# Sequence changes in a minibinder against a gammaproteobacterial ATPase

The target is an ATPase from Gammaproteobacteria: MTTTRARLLLLTAIIGLTLPHASQAARCTEQDWNKALISQQILDQHYNLLASQYNHWLPNFKHAIFLHQEFSRAELQFLWRHNKQDFQAAVTQQLGSVKRAIQEIQQLQHQLNDMPTDVAKQWETWFNIGEACKQAGLMSNAFATELYLKSNKELNDQLDLLHQQLAMMRLRYEYELQILTQVMSMP

The starting binder is: MSKKQLGYTYKEHLKINEIMEELYVEVMNDPDMTTKEAVIYKAEVLADKGFPGFDYDIDNSEFAFLLKENGIPFEVDEDGDIILLD

Structure prediction before any mutation:
């Protein structure tokens, strides 16, 4: 009697039919589809906000005057030494502007930081749903997933470009800060 | 530069599938219809039936994708409208 129940427990251990975590594979279902669609909409909204903030800020960079580009180091040192009062006010204003620009770029970089990972995850989600929809014969759903795959690849390319642009602009402001700080350390 | 919110729910795609199956039969029964004409016709029927992703607005990009998948050349004007090429 007792050994029979122990063997049944071993047979229920074969019930490794308990749904393993691998049962999380994507399916072509209303729940999985609509969840992926909502995630896509949120991701697109985050990108549009970030892109809008960048585009609004970008003219400030395009019209920025960098003293290290207008003057040599020797010219900056000469102006500091011989026109100290007027030049000191100009440099102080420039330093303030440069520090604000670096802080604004850092905020954009922070918002961008996780987005490539989120786009890659969304791409994989649509790929897996699309394959499941093809197998289920739901061809309009499968077709639509190909649109999302292409759109998210394009989005990934745009995020990479934005990343490169923010890094370049930050280096330009950081070099200006460095040069002006060195000039100000002169007697 | 902006990404327009796109997409149809699962149930909306089931309706699109139903319409596409009906159109497939109609297209197969018209021996004079070219591939380009069939793609345009399907998109126009779907847009008229309440699926604006198949209209000429590039931001409702289902039509553009159909054009690309069928090798049908087009341009996008400054207003975001799809302009078919010969």
């Amino acid at each position: 009697m007792t050994t029979t129940r122990a063997r049944l427990l071993l047979l229920t251990a074969i019930i490794g039919l308990t749904l393993p975590h691998a049962s999380q594979a994507a399916r072509c279902t209303e729940q999985d589809w609509n969840k992926a669609l909502i995630s896509q909409q949120i991701l697109d909204q985050h990108y549009n906000l970030l892109a809008s903030q960048y585009n609004h800020w970008l003219p400030n960079f395009k019209h920025a005057i960098f003293l290290h580009q207008e003057f040599s180091r020797a010219e900056l040192q000469f102006l500091w030494r011989h026109n100290k009062q007027d030049f000191q006010a100009a440099v102080t204003q420039q330093l303030g502007s440069v520090k604000r620009a670096i802080q604004e770029i850092q905020q954009l970089q922070h918002q961008l930081n996780d987005m490539p990972t989120d786009v890659a995850k969304q791409w994989e989600t649509w790929f897996n749903i699309g394959e499941a929809c093809k197998q289920a014969g739901l061809m309009s759903n499968a077709f639509a997933t190909e649109l999302y795959l292409k759109s998210n690849k394009e989005l990934n390319d745009q995020l990479d470009l934005l990343h490169q642009q923010l890094a370049m602009m930050r280096l330009r402001y950081e070099y200006e800060l460095q040069i002006l700080t060195q000039v100000m350390s002169m007697p | 530069m902006s990404k327009k919110q796109l997409g149809y729910t699962y149930k909306e795609h089931l309706k699109i599938n139903e319409i596409m199956e009906e159109l497939y039969v109609e297209v197969m029964n018209d021996p004079d219809m070219t591939t380009k004409e069939a793609v345009i016709y399907k998109a126009e029927v779907l847009a008229d039936k309440g699926f604006p992703g198949f209209d000429y607005d590039i931001d409702n990009s289902e039509f553009a994708f159909l054009l690309k998948e069928n090798g049908i050349p087009f341009e996008v004007d400054e207003d975001g409208d799809i302009i078919l090429l010969d």

All structures and outcomes here are computed predictions, not measurements.

1. The first variant combines Ser2Ile, Lys3Phe, Thr9Asn and Tyr10Phe. Binder Ser2 and Thr9 graze the target, Lys3 forms a salt bridge with target Asp44, and Tyr10 nestles against target Cys28, Thr29, Glu30, Trp33 and Leu138. Predicted complex formation is about the same, so the start remains the working design. Phe3 gives up the salt bridge, while Phe10 keeps tyrosine's contacts, suggesting the hydroxyl is dispensable here.

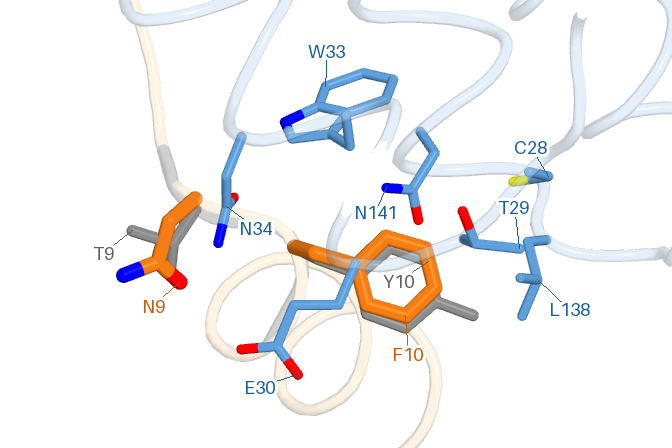
Tyr10Phe and Thr9Asn near target Trp33 and Asn34, with old side chains gray, new ones orange and target residues blue. Here and below, any dashes link polar atoms that lie close in one sampled model; the text goes by what most predictions agree on, which may be fewer bonds.

2. Lys3Glu, Tyr8Leu, Ile16Thr and Phe65Met alter residues touching target Asp44, Trp33, Ser140 and Phe143, respectively. The prediction places this variant below the working design. No reliable pose emerges, though repulsion between Glu3 and target Asp44 could contribute.

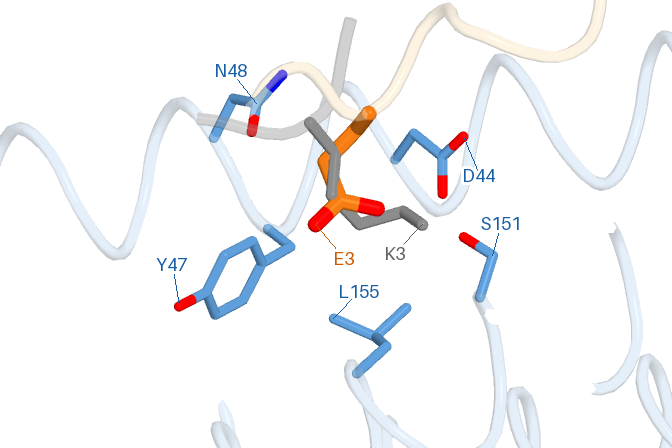
Lys3Glu with target Asp44, Tyr47 and Ser151.

3. Gly7Leu, Tyr8Met and Tyr10Thr replace a loop glycine grazing target Leu37 and Tyr148, and two tyrosines contacting target Trp33. This variant is a weaker predicted binder than the working design. Its placement is uncertain, but threonine probably cannot cover the surface that Tyr10's ring does.

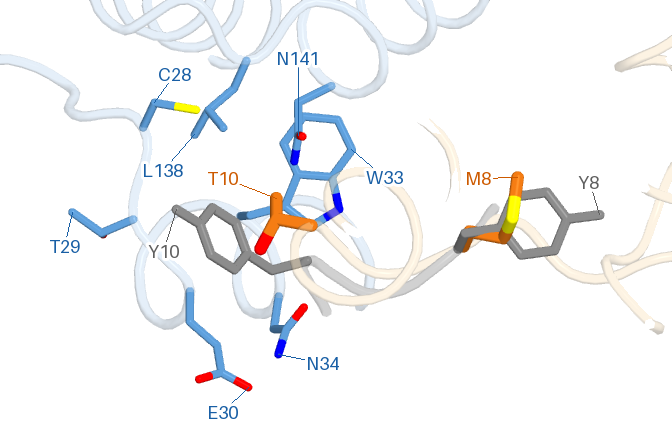
Tyr10Thr and Tyr8Met, overlaid on the earlier pose, near target Trp33 and Asn34.

4. Gln5His alters a loop residue brushing target Gln41 and Gln45, and Asn17Glu alters a first-helix residue hydrogen-bonded to the backbone of target Ser140. With both in place, predicted binding is stronger, and this becomes the working design. His5 makes no steady contact, whereas Glu17 bonds to the backbone of both target Met139 and Ser140. A carboxylate suits backbone NH groups, which may explain the gain, though neither change is tested alone.

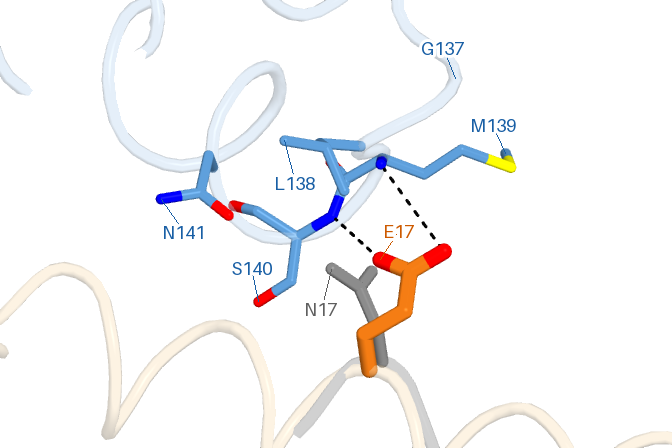
Asn17Glu with target Leu138, Met139 and Ser140.

5. Lys11His and Ile16Thr replace a lysine salt-bridged to target Glu30 and an isoleucine skimming target Ser140. The predicted consequence for complex formation is a large loss. There is no dependable pose, but histidine, shorter and mostly neutral, is unlikely to preserve the salt bridge.

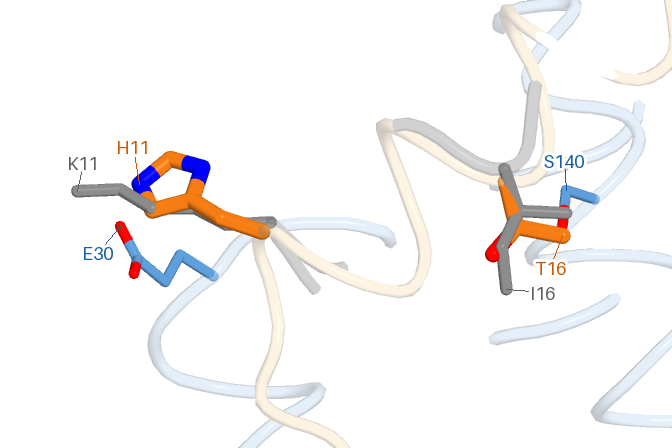
Lys11His and Ile16Thr, overlaid on the earlier pose, with target Glu30 and Ser140.

6. Tyr8His and Tyr10Leu replace tyrosines that make backbone hydrogen bonds with target Trp33 and Asn34, respectively. Modelling puts this variant far below the working design. It cannot be placed confidently, but leucine may be a poor substitute for a flat ring against target Trp33.

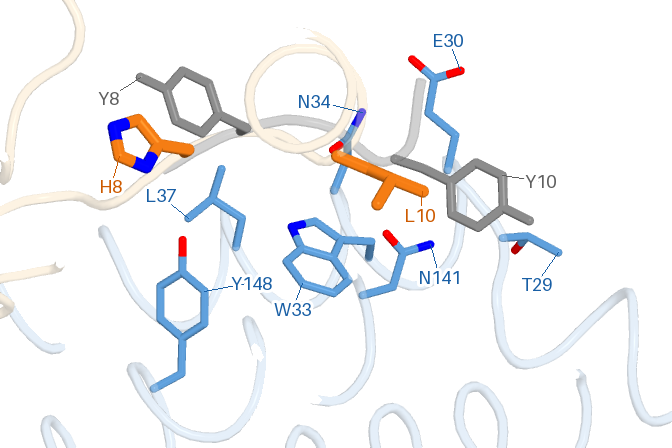
Tyr10Leu and Tyr8His with target Trp33, Asn34 and Leu37.

7. Next come Lys3Tyr, Ser61Asp and Glu69Met. Binder Lys3 now lacks a steady contact, while in the third helix Ser61 grazes target Leu147 and Glu69 rests on target Phe143. The variant is a stronger predicted binder and becomes the working design. Tyr3 hydrogen-bonds to target Glu154, Asp61 forms a salt bridge with target Lys150, and Met69 lies against target Met139, Ser140 and Phe143. Charge pairing and a better hydrophobic match may both help.

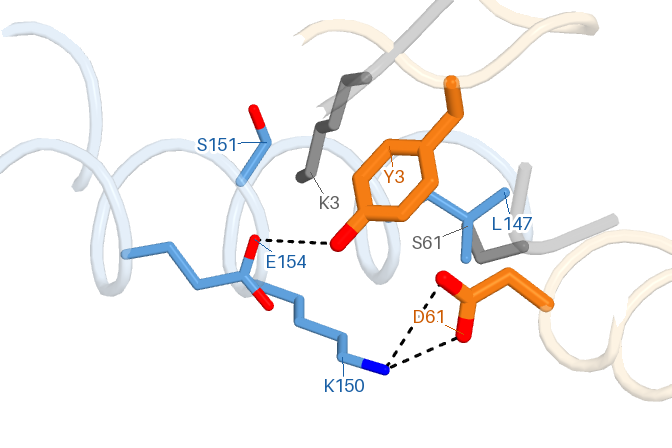
Lys3Tyr and Ser61Asp near target Lys150 and Glu154, with the old binder overlaid on the variant's pose.

8. His5Asn, Thr9Asp, Tyr10Phe and His13Met come together. Binder His5 touches target Leu147, Thr9 and Tyr10 adjoin target Trp33, and His13 hydrogen-bonds to target Ser140. With these changes, predicted binding is far weaker. Asn5 bonds to target Asp44 and Phe10 keeps its contacts, but Met13 loses the bonds to target Ser140, and Glu17 its bond to target Met139. Erosion of this polar network is a plausible cause.

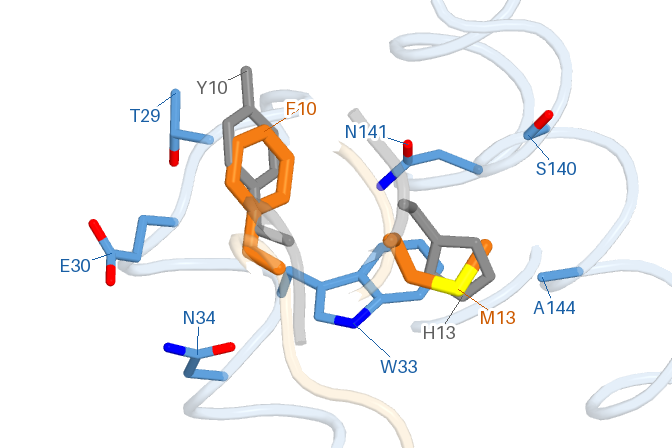
Tyr10Phe and His13Met with target Trp33, Ser140 and Asn141.

9. Glu17Ile, Asp61Asn and Phe65Tyr alter the binder's partners for the target's Met139–Ser140 backbone, Lys150 and Phe143, respectively. Predicted complex formation suffers a large loss. No trustworthy pose shows why, but isoleucine's side chain cannot hydrogen-bond, and asparagine lacks the charge for a salt bridge.

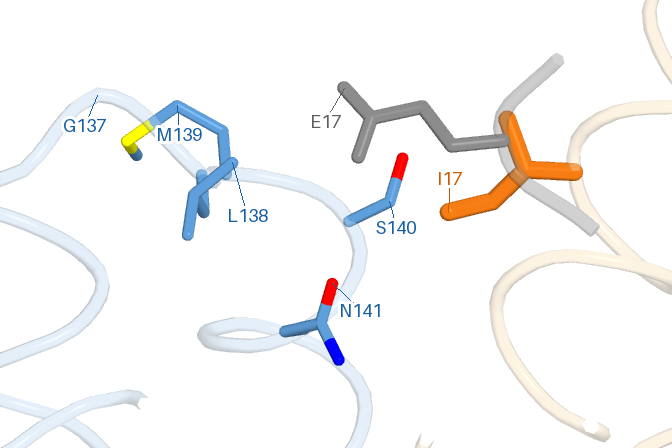
Glu17Ile with target Leu138, Met139 and Ser140.

10. Tyr3Ile, Thr9Phe, Tyr10Phe and Phe65Val affect Tyr3's bond to target Glu154, two positions beside target Trp33, and Phe65's packing against target Ser140, Phe143 and Ala144. The prediction ranks this variant far below the working design. Its pose is unresolved, so losing the rings at binder positions 3 and 65 is only one possible cause.

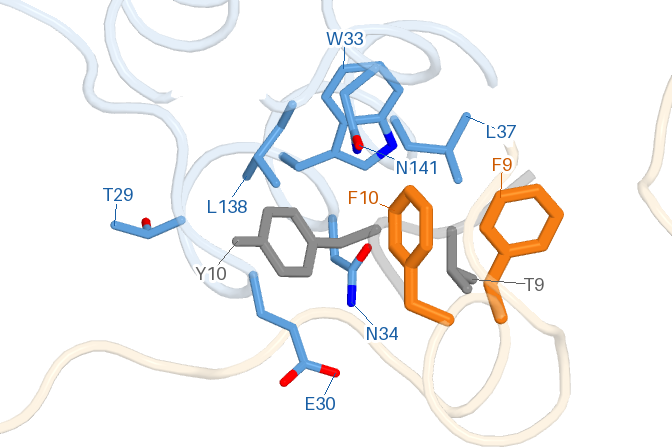
Tyr10Phe and Thr9Phe, overlaid on the earlier pose, near target Trp33 and Leu37.

11. Tyr3Trp, Thr9Met and Met69Tyr enlarge residues that respectively bond to target Glu154, graze target Trp33 and lean on target Met139 and Phe143. This variant is expected to be a far weaker binder than the working design. The added bulk may fit poorly, though no reliable pose confirms it.

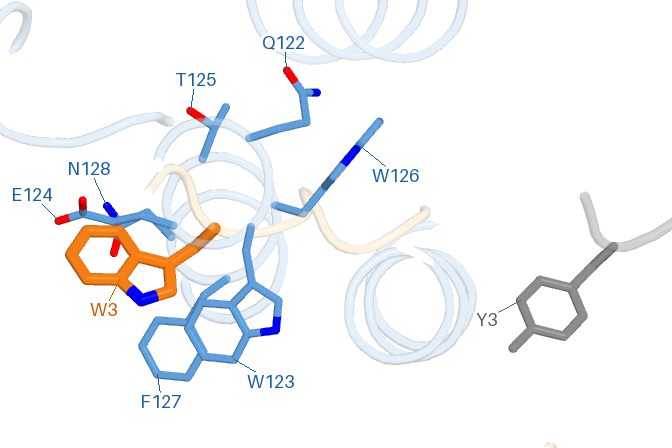
Tyr3Trp, overlaid on the earlier pose, with target Trp123, Trp126 and Phe127.

12. Lys11Arg, His13Phe and Ile16Ala alter the first helix, where Lys11 pairs with target Glu30, His13 bonds to target Ser140, and Ile16 brushes that serine. With these in place, modelled binding is far weaker. The pose is uncertain, but phenylalanine, like methionine earlier, cannot supply His13's side-chain hydrogen bond.

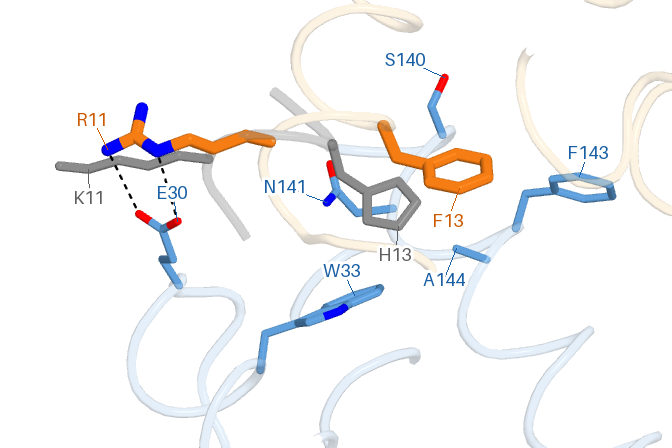
His13Phe and Lys11Arg with target Glu30, Trp33 and Ser140.

13. Tyr3Arg, Gly7Asp, Thr9Asn and Asp61Gln follow. Binder Tyr3 and Asp61 both contact target Lys150, Gly7 makes a backbone hydrogen bond with target Tyr148, and Thr9 skims target Trp33. The computed effect on complex formation is a large loss. No clear pose results, but adding a positive charge near target Lys150 while removing its acidic partner is probably unfavorable.

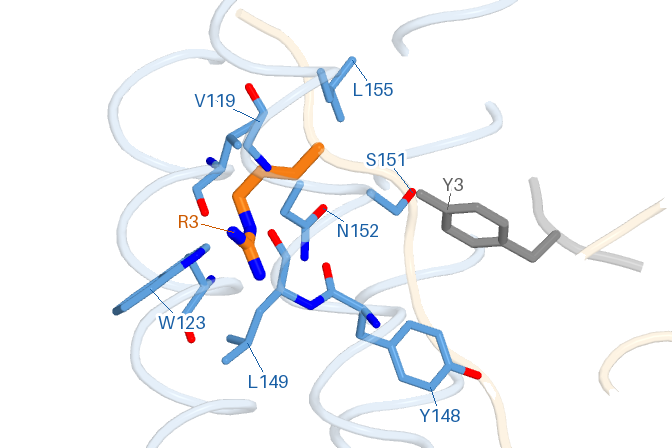
Tyr3Arg, overlaid on the earlier pose, with target Tyr148, Ser151 and Leu155.

14. This variant carries Tyr10Phe, Glu17Asp, Pro31Glu and Met69Gln. Binder Tyr10 lies against target Trp33, Glu17 and Met69 both meet target Met139, and Pro31 has no steady contact. Modelling places it far below the working design. Phe10 keeps its contacts and Asp17 the backbone bonds, but neither Glu31 nor Gln69 engages the target, and Phe65 loses some packing. Poorer hydrophobic coverage by the third helix may contribute.

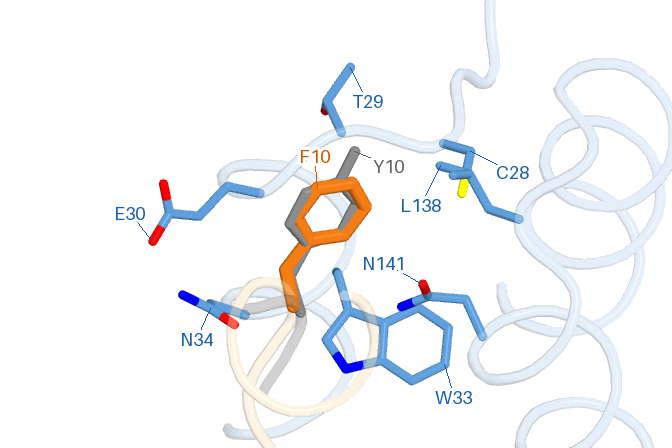
Tyr10Phe with target Trp33, Leu138 and Asn141.

15. Glu62Phe and Ala64Met replace third-helix residues with no steady target contact. The variant is a weaker predicted binder than the working design. Neither new side chain engages, while Asp61 loses target Leu147 and Met69 loses target Met139, suggesting an indirect effect on how the helix sits.

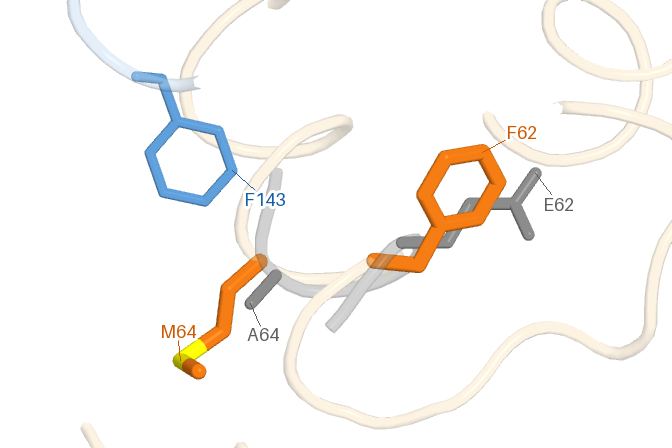
Glu62Phe and Ala64Met with target Phe143.

16. Leu14Ile, Ile16Thr and Phe65Leu alter residues that respectively rest on target Leu138, graze target Ser140, and cover target Ser140, Phe143 and Ala144. With these in place, predicted binding is far weaker. The pose shifts: Ile14 only brushes target Leu138, and Leu65 meets target Phe143 and Glu146. Looser packing around target Leu138 and Ser140 may be responsible.

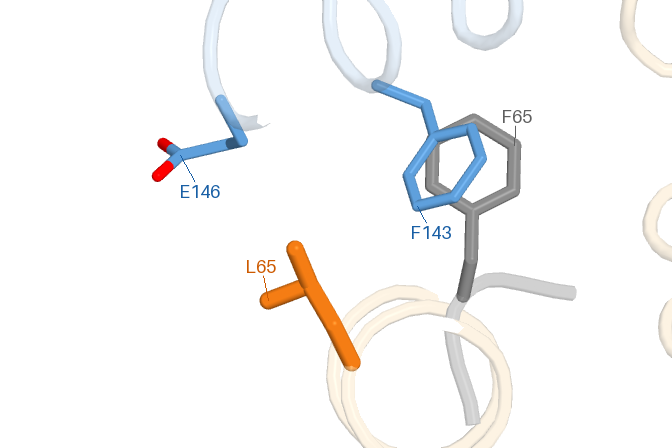
Phe65Leu near target Phe143 and Glu146, with the old binder overlaid on the variant's pose.

17. Tyr24Phe, Ile40Val, Ala43Met and Glu62Phe span three binder helices, all at positions without steady target contact. Predicted complex formation shows a gain, and this becomes the working design. In a shifted pose, Phe62 meets target Ser140 and Phe143, and binder Ile58 and Asp61 also reach Phe143. Since Phe62 makes no steady contact in variant 15, the other three changes, still off the interface, may help position it by repacking the binder.

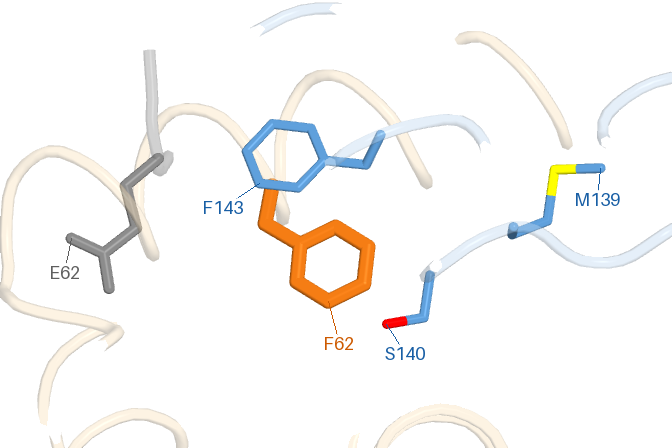
Glu62Phe near target Met139, Ser140 and Phe143, with the old binder overlaid on the variant's pose.

18. Tyr3His, Leu6Gly, Leu14Phe and Phe62Trp come next. Binder Tyr3 and Leu6 touch target Leu147, Leu14 touches target Leu138, and Phe62 touches target Phe143. The prediction puts this variant far below the working design. The binder shifts, with His3 moving to target Asp44 and Tyr47, and Trp62 to target Leu147 and Tyr148. Gly6 and Phe14 lose their predecessors' packing, suggesting that side-chain size matters at these hydrophobic contacts.

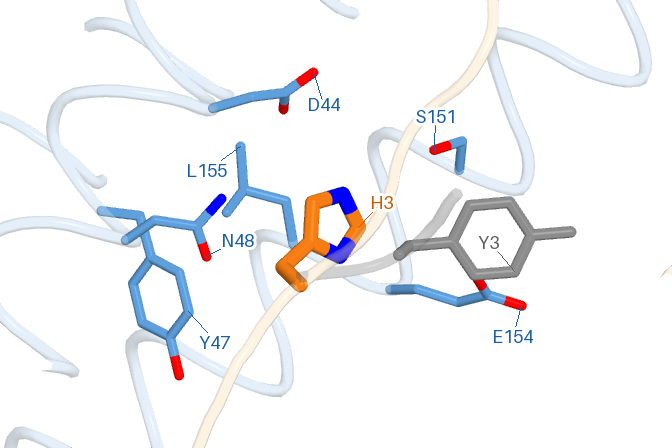
Tyr3His near target Asp44, Tyr47 and Glu154, with the old binder overlaid on the variant's pose.

The best design overall is variant 17, which also carries the changes from variants 4 and 7 and is predicted to bind far better than the start, with a confidently modelled interface: MSYKHLGYTYKEHLKIEEIMEELFVEVMNDPDMTTKEAVVYKMEVLADKGFPGFDYDIDNDFFAFLLKMNGIPFEVDEDGDIILLD

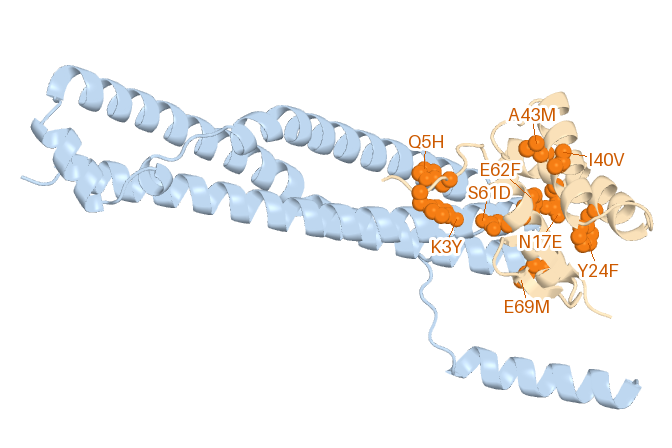
The whole final complex, with the target pale blue, the binder pale orange and side chains that differ from the start as orange spheres.

Against this target, the predictions favor a first helix that mixes packing with polar contacts. It places an aromatic ring at binder position 10 against target Trp33, Lys11 opposite target Glu30, and Leu14 on target Leu138. Hydrogen bonds come from His13 to target Ser140 and from Glu17 to the target's Met139–Ser140 backbone.

They also favor a hydrophobic third-helix face, with binder Ile58, Phe62, Phe65, Leu66 and Met69 covering the patch around target Met139 and Phe143, and Asp61 alongside. In the binder's opening loop, Tyr3, His5 and Leu6 gather around target Leu147.

The predictions disfavor variants that remove the ring at binder position 10 or 65, put nonpolar side chains at 13 or 17, neutralize 11 or 61, or shrink Ile16. Because every variant combines changes, these preferences are inferences, and as Glu62Phe shows, the same change can belong to a predicted gain or a loss depending on what accompanies it.